A surface that mixes prolines and methionines with basic side chains sets a binder two chemical tasks: covering nonpolar groups closely, and accommodating charges that are costly to take out of water. Such a mostly helical site lies on the target considered here, an IclR helix-turn-helix domain-containing protein from an unclassified Candidatus Kentron.

Target sequence: MSERNMALEKALGILDLLMDHFTEGLTPMEIAKATGMSPPAVTRAIHTLRDTGHAEQMPENGRWRASHELARKATYILQSLDTARRRTEESLARITRT

Starting nanobody: QVQLVESGGGLVQPGGSLRLSCAASGFTFSRSLMNWYRQVPGQGLEWVTSIYTNGETMYADSVKGRFTVSRDNPKSTVSLQMNSLKPEDTGVYYCMAEEFGGILVEHWGQGTQVTVSS

In silico complex, binder last:
Amino acid sequence: MSERNMALEKALGILDLLMDHFTEGLTPMEIAKATGMSPPAVTRAIHTLRDTGHAEQMPENGRWRASHELARKATYILQSLDTARRRTEESLARITRT
Amino acid sequence: QVQLVESGGGLVQPGGSLRLSCAASGFTFSRSLMNWYRQVPGQGLEWVTSIYTNGETMYADSVKGRFTVSRDNPKSTVSLQMNSLKPEDTGVYYCMAEEFGGILVEHWGQGTQVTVSS
């Protein structure tokens, strides 16, 4: 028996699609065609993603994209890893210097 | 008052055809996504087809090539032409309207019975 949550899987699939098309965004019809989901199921999913801070509707054209908050979190992760790497390299250099 | 009234259901032999109609009132039909769903005995509610405001359509795989959805915005009606009907198509068919906008609002009809039996 599968333990997969199909609604969650579909919503995450939409989110991945919206991230891949961040700059241009997608219409609900384009999302439905790409995912094979029914139009009402797409509407419910993208509104849930919006309400939870994961997607947004672009005001200039009504197309949907991944939220700026996701982009900010990804950048923060990279910055945190880079800081940790630099600290490790400084410590190693102090030990091995000569 | 929002109303969606389905009609055109009935009994038909396998391979036959039916045309369902849904008459809408009380909301802005021309700005709504129109949908057909069906309740098949012993199964859950199943999406059948949708037609967007611009006339573009989508169909469930199980009905592609056999069913055709259309809309008449001046008359506020959506129709479903069902051809090559199979016993598996038996069920209660519902019209559903989803208003275009920022708030998710779904309007449902009462349903019409379609029975495909020899």

All structures and outcomes were computed, and none was measured by experiment. Residues are numbered sequentially along each chain, without an antibody numbering scheme. Every substitution was made in the nanobody, on the best design so far, called the template. The first template had no reliably modeled binding position.

The first variant carried Y52->H + T57->S in CDR2 and was predicted to bind more loosely than the template. Neither molecule docked convincingly, so no contact could explain the difference.

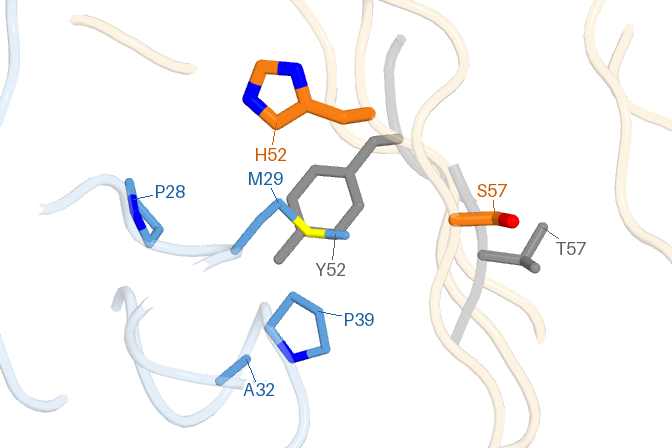
Y52->H + T57->S near target P28, M29, A32 and P39, with old side chains in gray, new ones in orange and target residues in blue. Only one of the repeated predictions is pictured each time, with dashes for its possible hydrogen bonds; the text follows the consensus of the predictions, so the two can differ.

When L104->N was modeled in CDR3, the complex was destabilized. An amide replaced a hydrophobic side chain, but the docking was too uncertain to show why that mattered.

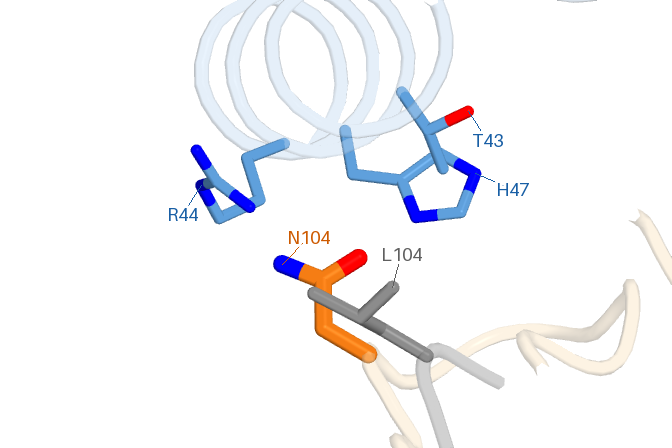
L104->N with target T43, R44 and H47.

Y52->V + L104->T was predicted to be unfavorable. Both side chains became smaller and β-branched, and their effects could not be separated.

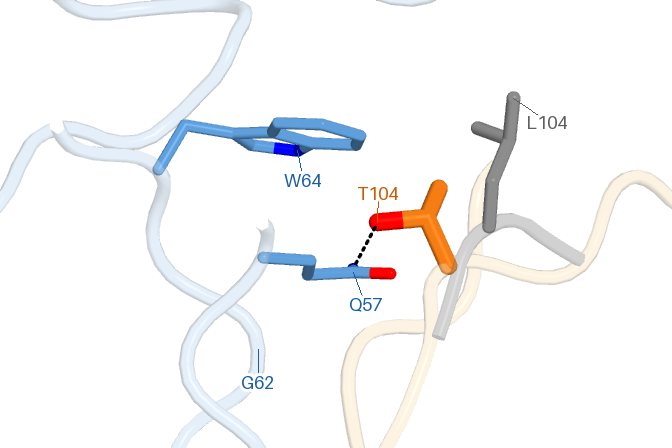
L104->T in an overlay of the two binders, with target Q57, G62 and W64.

S50->R in CDR2 was expected to weaken binding. It introduced a long, positively charged side chain, again without a trustworthy placement on the target.

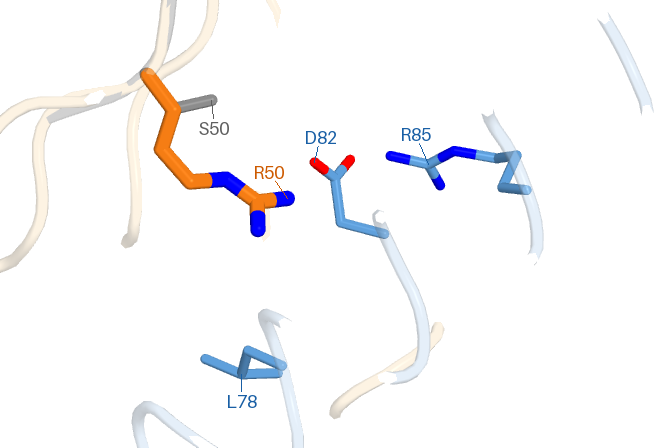
S50->R in an overlay of the two binders, with target L78, D82 and R85.

Computed affinity following N35->Y in CDR1 turned out lower. The added aromatic ring did not produce a well-defined complex.

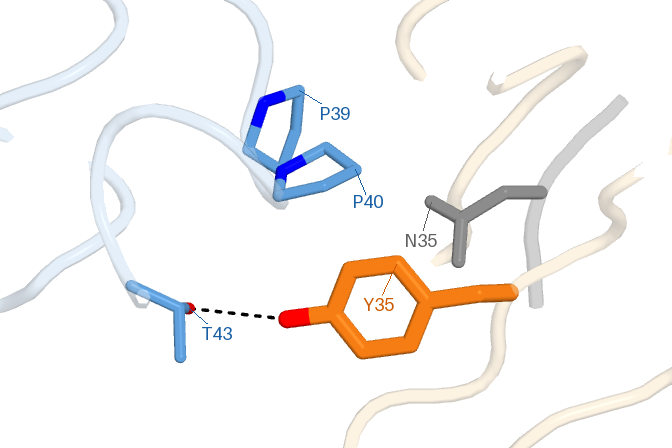
N35->Y with target P39, P40 and T43.

The next variant, S50->H, was a looser binder in the model. Like arginine, histidine enlarged this position and left the docking unresolved.

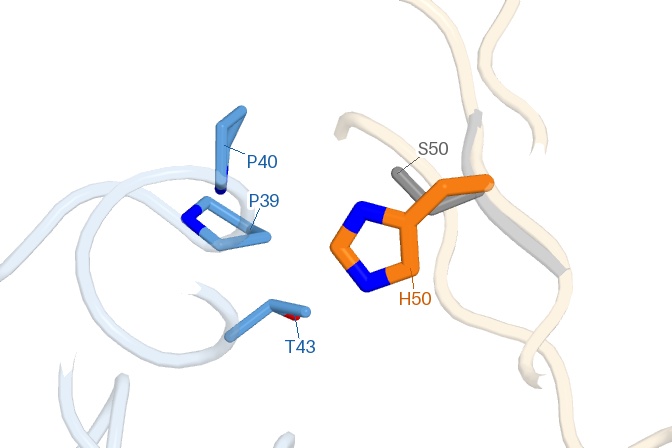
S50->H in an overlay of the two binders, with target P39, P40 and T43.

When G102->Y was modeled in CDR3, the complex was stabilized, and the variant became the template. The nanobody now took up a defined position, with Y102 making a backbone hydrogen bond to target R50. Glycine allows a chain unusual freedom, so replacing it may have helped by restricting the loop.

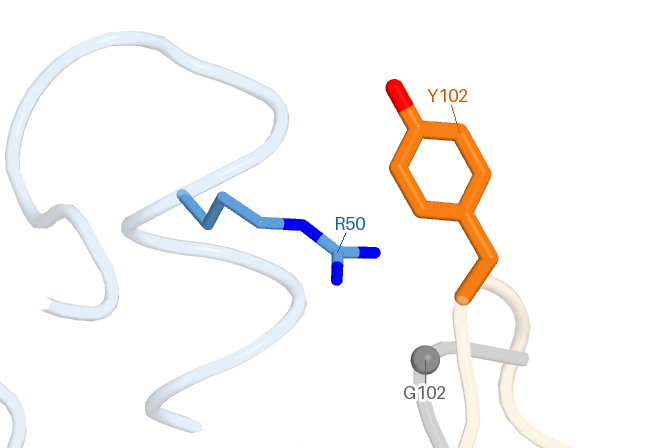
G102->Y with target R50.

E56->K in CDR2 was predicted to be strongly unfavorable. The glutamate had rested against target M29 and formed a salt bridge with target K33. Reversing its charge presumably turned attraction into repulsion, and the defined binding position was lost.

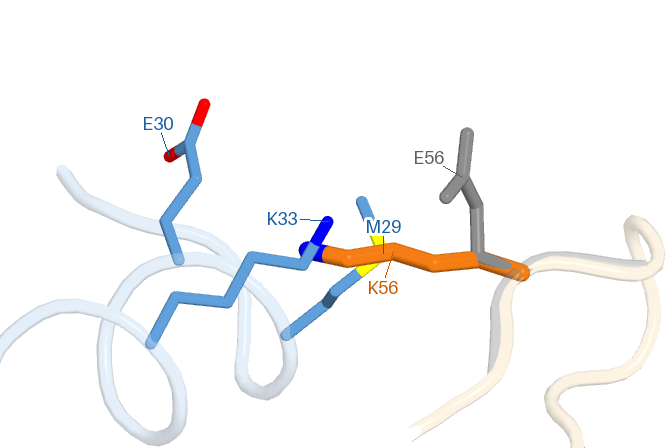
E56->K in an overlay of the two binders, with target M29, E30 and K33.

N35->S + E56->D was expected to weaken binding greatly. In the template, N35 touched target P40 while E56 reached target M29 and K33, but the variant had no dependable fit. Aspartate preserved the charge, so shortening one or both side chains was a plausible cause.

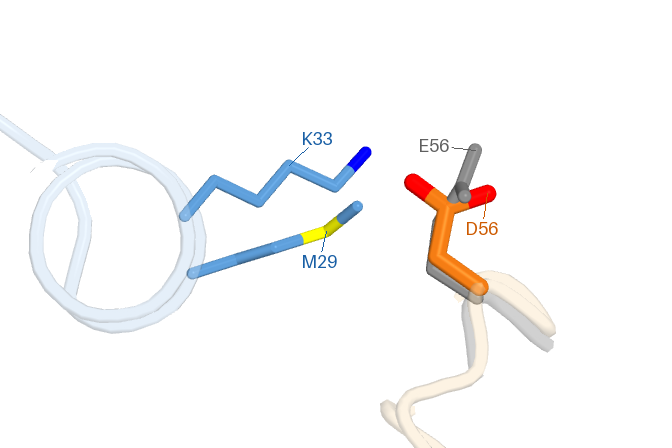
E56->D with target M29 and K33.

Computed affinity following R31->T + Y52->F turned out higher, and both substitutions entered the template. Position 31 in CDR1 made no lasting contact before or after. Y52 had lain against target M29 and P39, and F52 added target P28, although binder E98 lost its packing against target T43. A ring without a hydroxyl may have suited this nonpolar patch better, but neither substitution was tested alone.

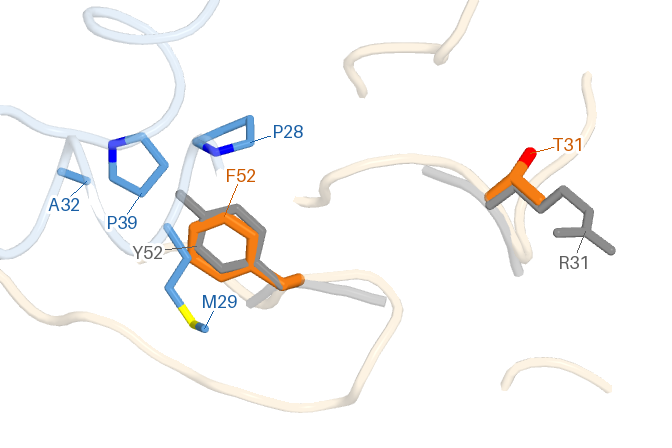
R31->T + Y52->F with target P28, M29, A32 and P39.

The S50->Y variant was predicted to bind far more loosely and could no longer be placed with confidence. The serine had sat directly against target P39, probably leaving no room for a ring. That reading agreed with the earlier results for arginine and histidine.

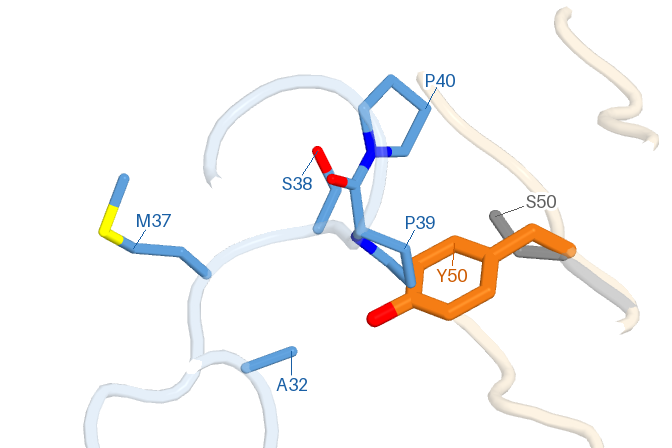
S50->Y in an overlay of the two binders, with target A32, M37, S38, P39 and P40.

When N35->W + E98->Q was modeled, the complex was severely destabilized and lost its defined arrangement. Both original residues had contacted target P40, and E98 in CDR3 had also hydrogen-bonded to target T43. Tryptophan may have crowded the proline, or glutamine may have been a poorer partner than a carboxylate on this basic surface.

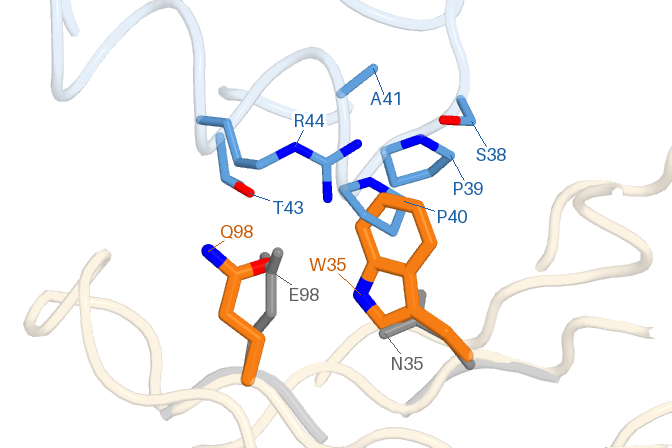
N35->W + E98->Q in an overlay of the two binders, with target S38, P39, P40, T43 and R44.

E99->D + G101->T in CDR3 was predicted to be unfavorable. Position 99 held no persistent contact in either form, and T101 gave up the glycine's faint contacts with target H47 and R50. Such small differences offered little explanation.

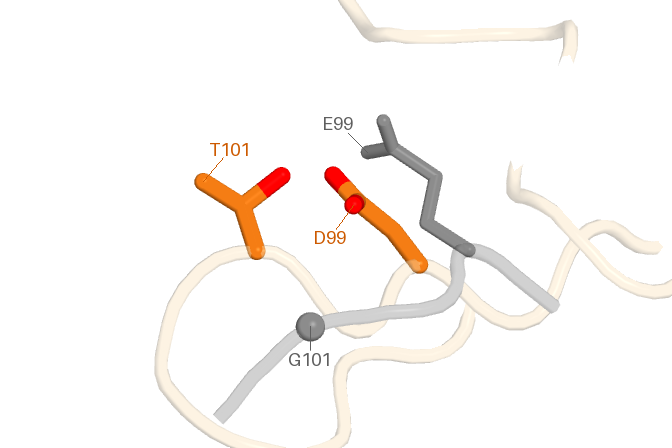
E99->D + G101->T, with no target residue near enough to draw.

G101->T + I103->G was expected to strengthen binding, and the pair was carried forward. T101 again lost the faint contacts, G103 grazed target R50 where isoleucine had made no steady contact, and Y102 lost its hydrogen bond to that arginine. The contacts did not account for the gain, though moving the glycine may have let the loop bend differently. G101->T had now appeared in both a gain and a loss, so its own contribution was unclear.

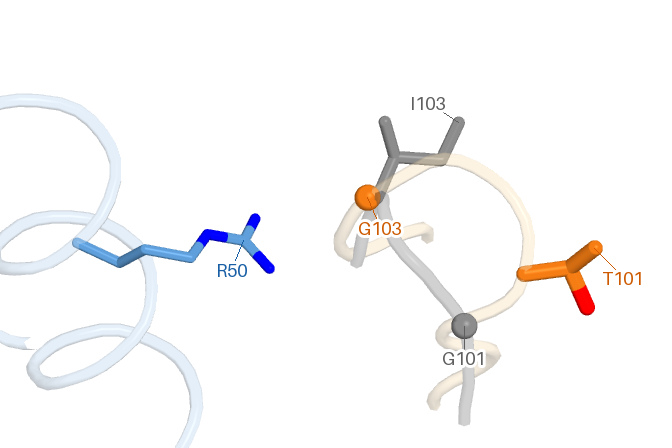
G101->T + I103->G with target R50.

Computed affinity following S32->A in CDR1 was essentially unchanged, and the template kept its serine. Neither side chain engaged the target consistently, which probably made the hydroxyl dispensable.

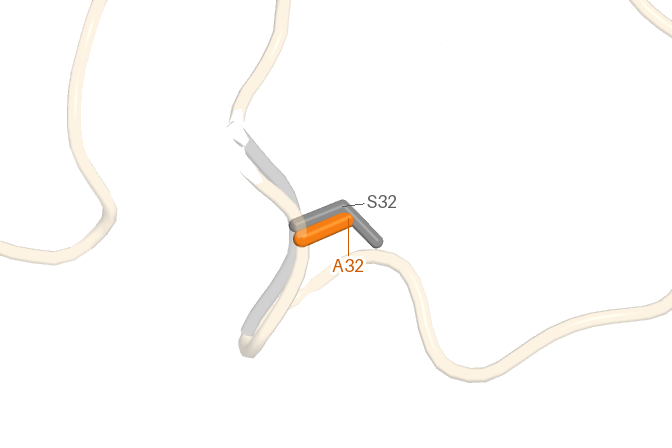
S32->A, with no target residue near enough to draw.

The variant with T53->G + V105->Q, in CDR2 and CDR3 respectively, was predicted to bind more tightly and became the template. Neither position held a steady target contact before or after. Elsewhere, binder E98 gained a salt bridge with target R44, and binder M58 lost contact with target K33. The benefit therefore appeared indirect, perhaps a shift in the loops that improved charge pairing, and could not be assigned to either substitution.

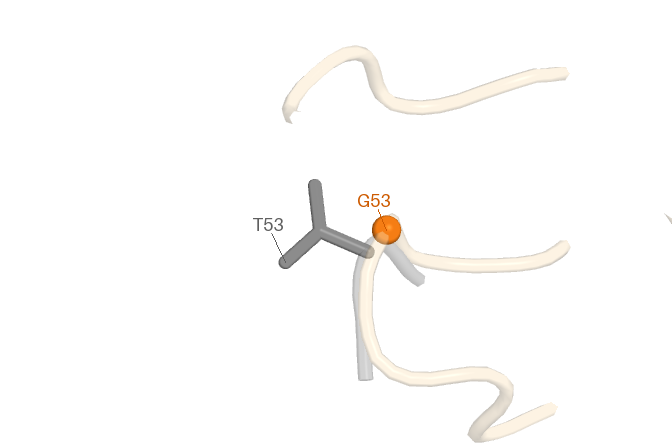
T53->G, with no target residue near enough to draw.

When S50->A was modeled, the complex was destabilized. Alanine still met target P39, and framework residue Y37 even gained a hydrogen bond to target R44, so the contacts left the loss unexplained. Small size alone was apparently insufficient, and the serine hydroxyl may have had a role of its own.

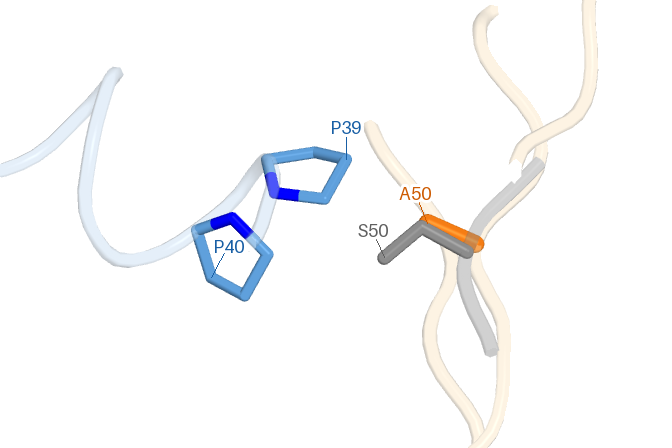
S50->A with target P39 and P40.

L33->Y in CDR1 was predicted to be strongly unfavorable. Leucine had fitted against both target P39 and P40, whereas the tyrosine variant found no reliable position. The longer, rigid side chain probably could not be accommodated against the two prolines.

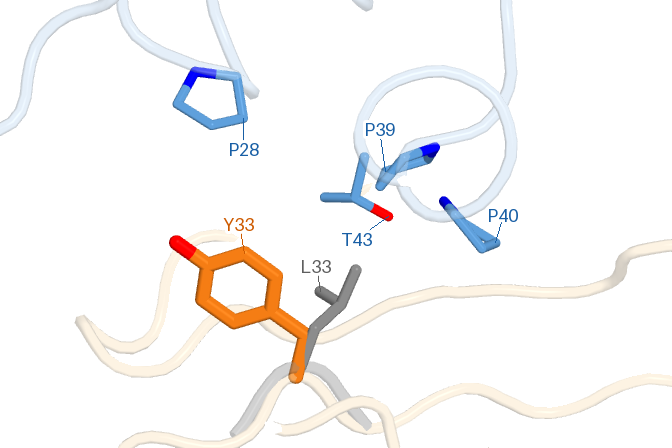
L33->Y in an overlay of the two binders, with target P28, P39, P40 and T43.

The best design overall carried R31->T + Y52->F + T53->G + G101->T + G102->Y + I103->G + V105->Q. It had a confidently modeled interface and was predicted to bind far better than the starting nanobody.

Final nanobody: QVQLVESGGGLVQPGGSLRLSCAASGFTFSTSLMNWYRQVPGQGLEWVTSIFGNGETMYADSVKGRFTVSRDNPKSTVSLQMNSLKPEDTGVYYCMAEEFTYGLQEHWGQGTQVTVSS

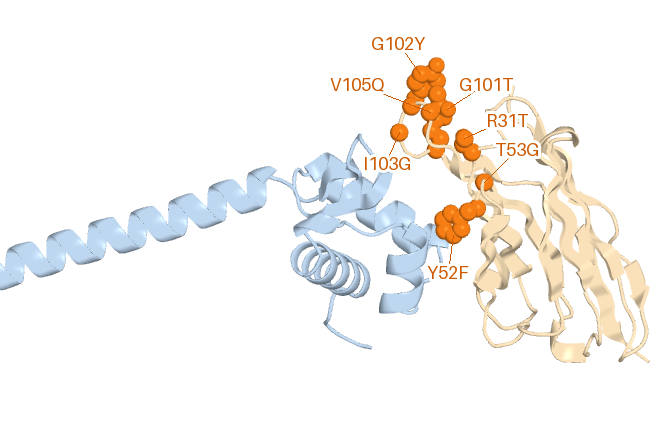
The whole final complex, with the target in pale blue, the binder in pale orange and side chains that differ from the start as orange spheres.

The predictions favored a close fit around target P39 and P40, supplied by binder L33, N35 and S50 together with framework residues Y37 and W47 and with M96 in CDR3. Leucine at 33, asparagine at 35 and serine at 50 were preferred in every comparison made. The neighboring nonpolar patch suited a phenylalanine at binder position 52, against target P28, M29 and P39, with binder M58 covering target M29, A32 and P39. Glutamate was favored at binder position 56, although in the final model it retained only its contact with target M29.

Along the basic helix, the models paired acidic side chains with hydrophobic cover. Binder E98 and E106 formed salt bridges with target R44, E98 also hydrogen-bonded to target T43, and binder F100 and L104 lay across target T43, R44 and H47. Of these four binder positions, 100 and 106 were never varied.

The predictions argued against added bulk at binder positions 33, 35 and 50 and against a positive charge at 56. Less directly, they disfavored shortening E56, neutralizing E98 or placing a polar residue at 104. They also rewarded changes near the interface: six of the seven retained substitutions made no steady target contact in the final model, which suggested that loop shape mattered alongside the side chains that touched the target.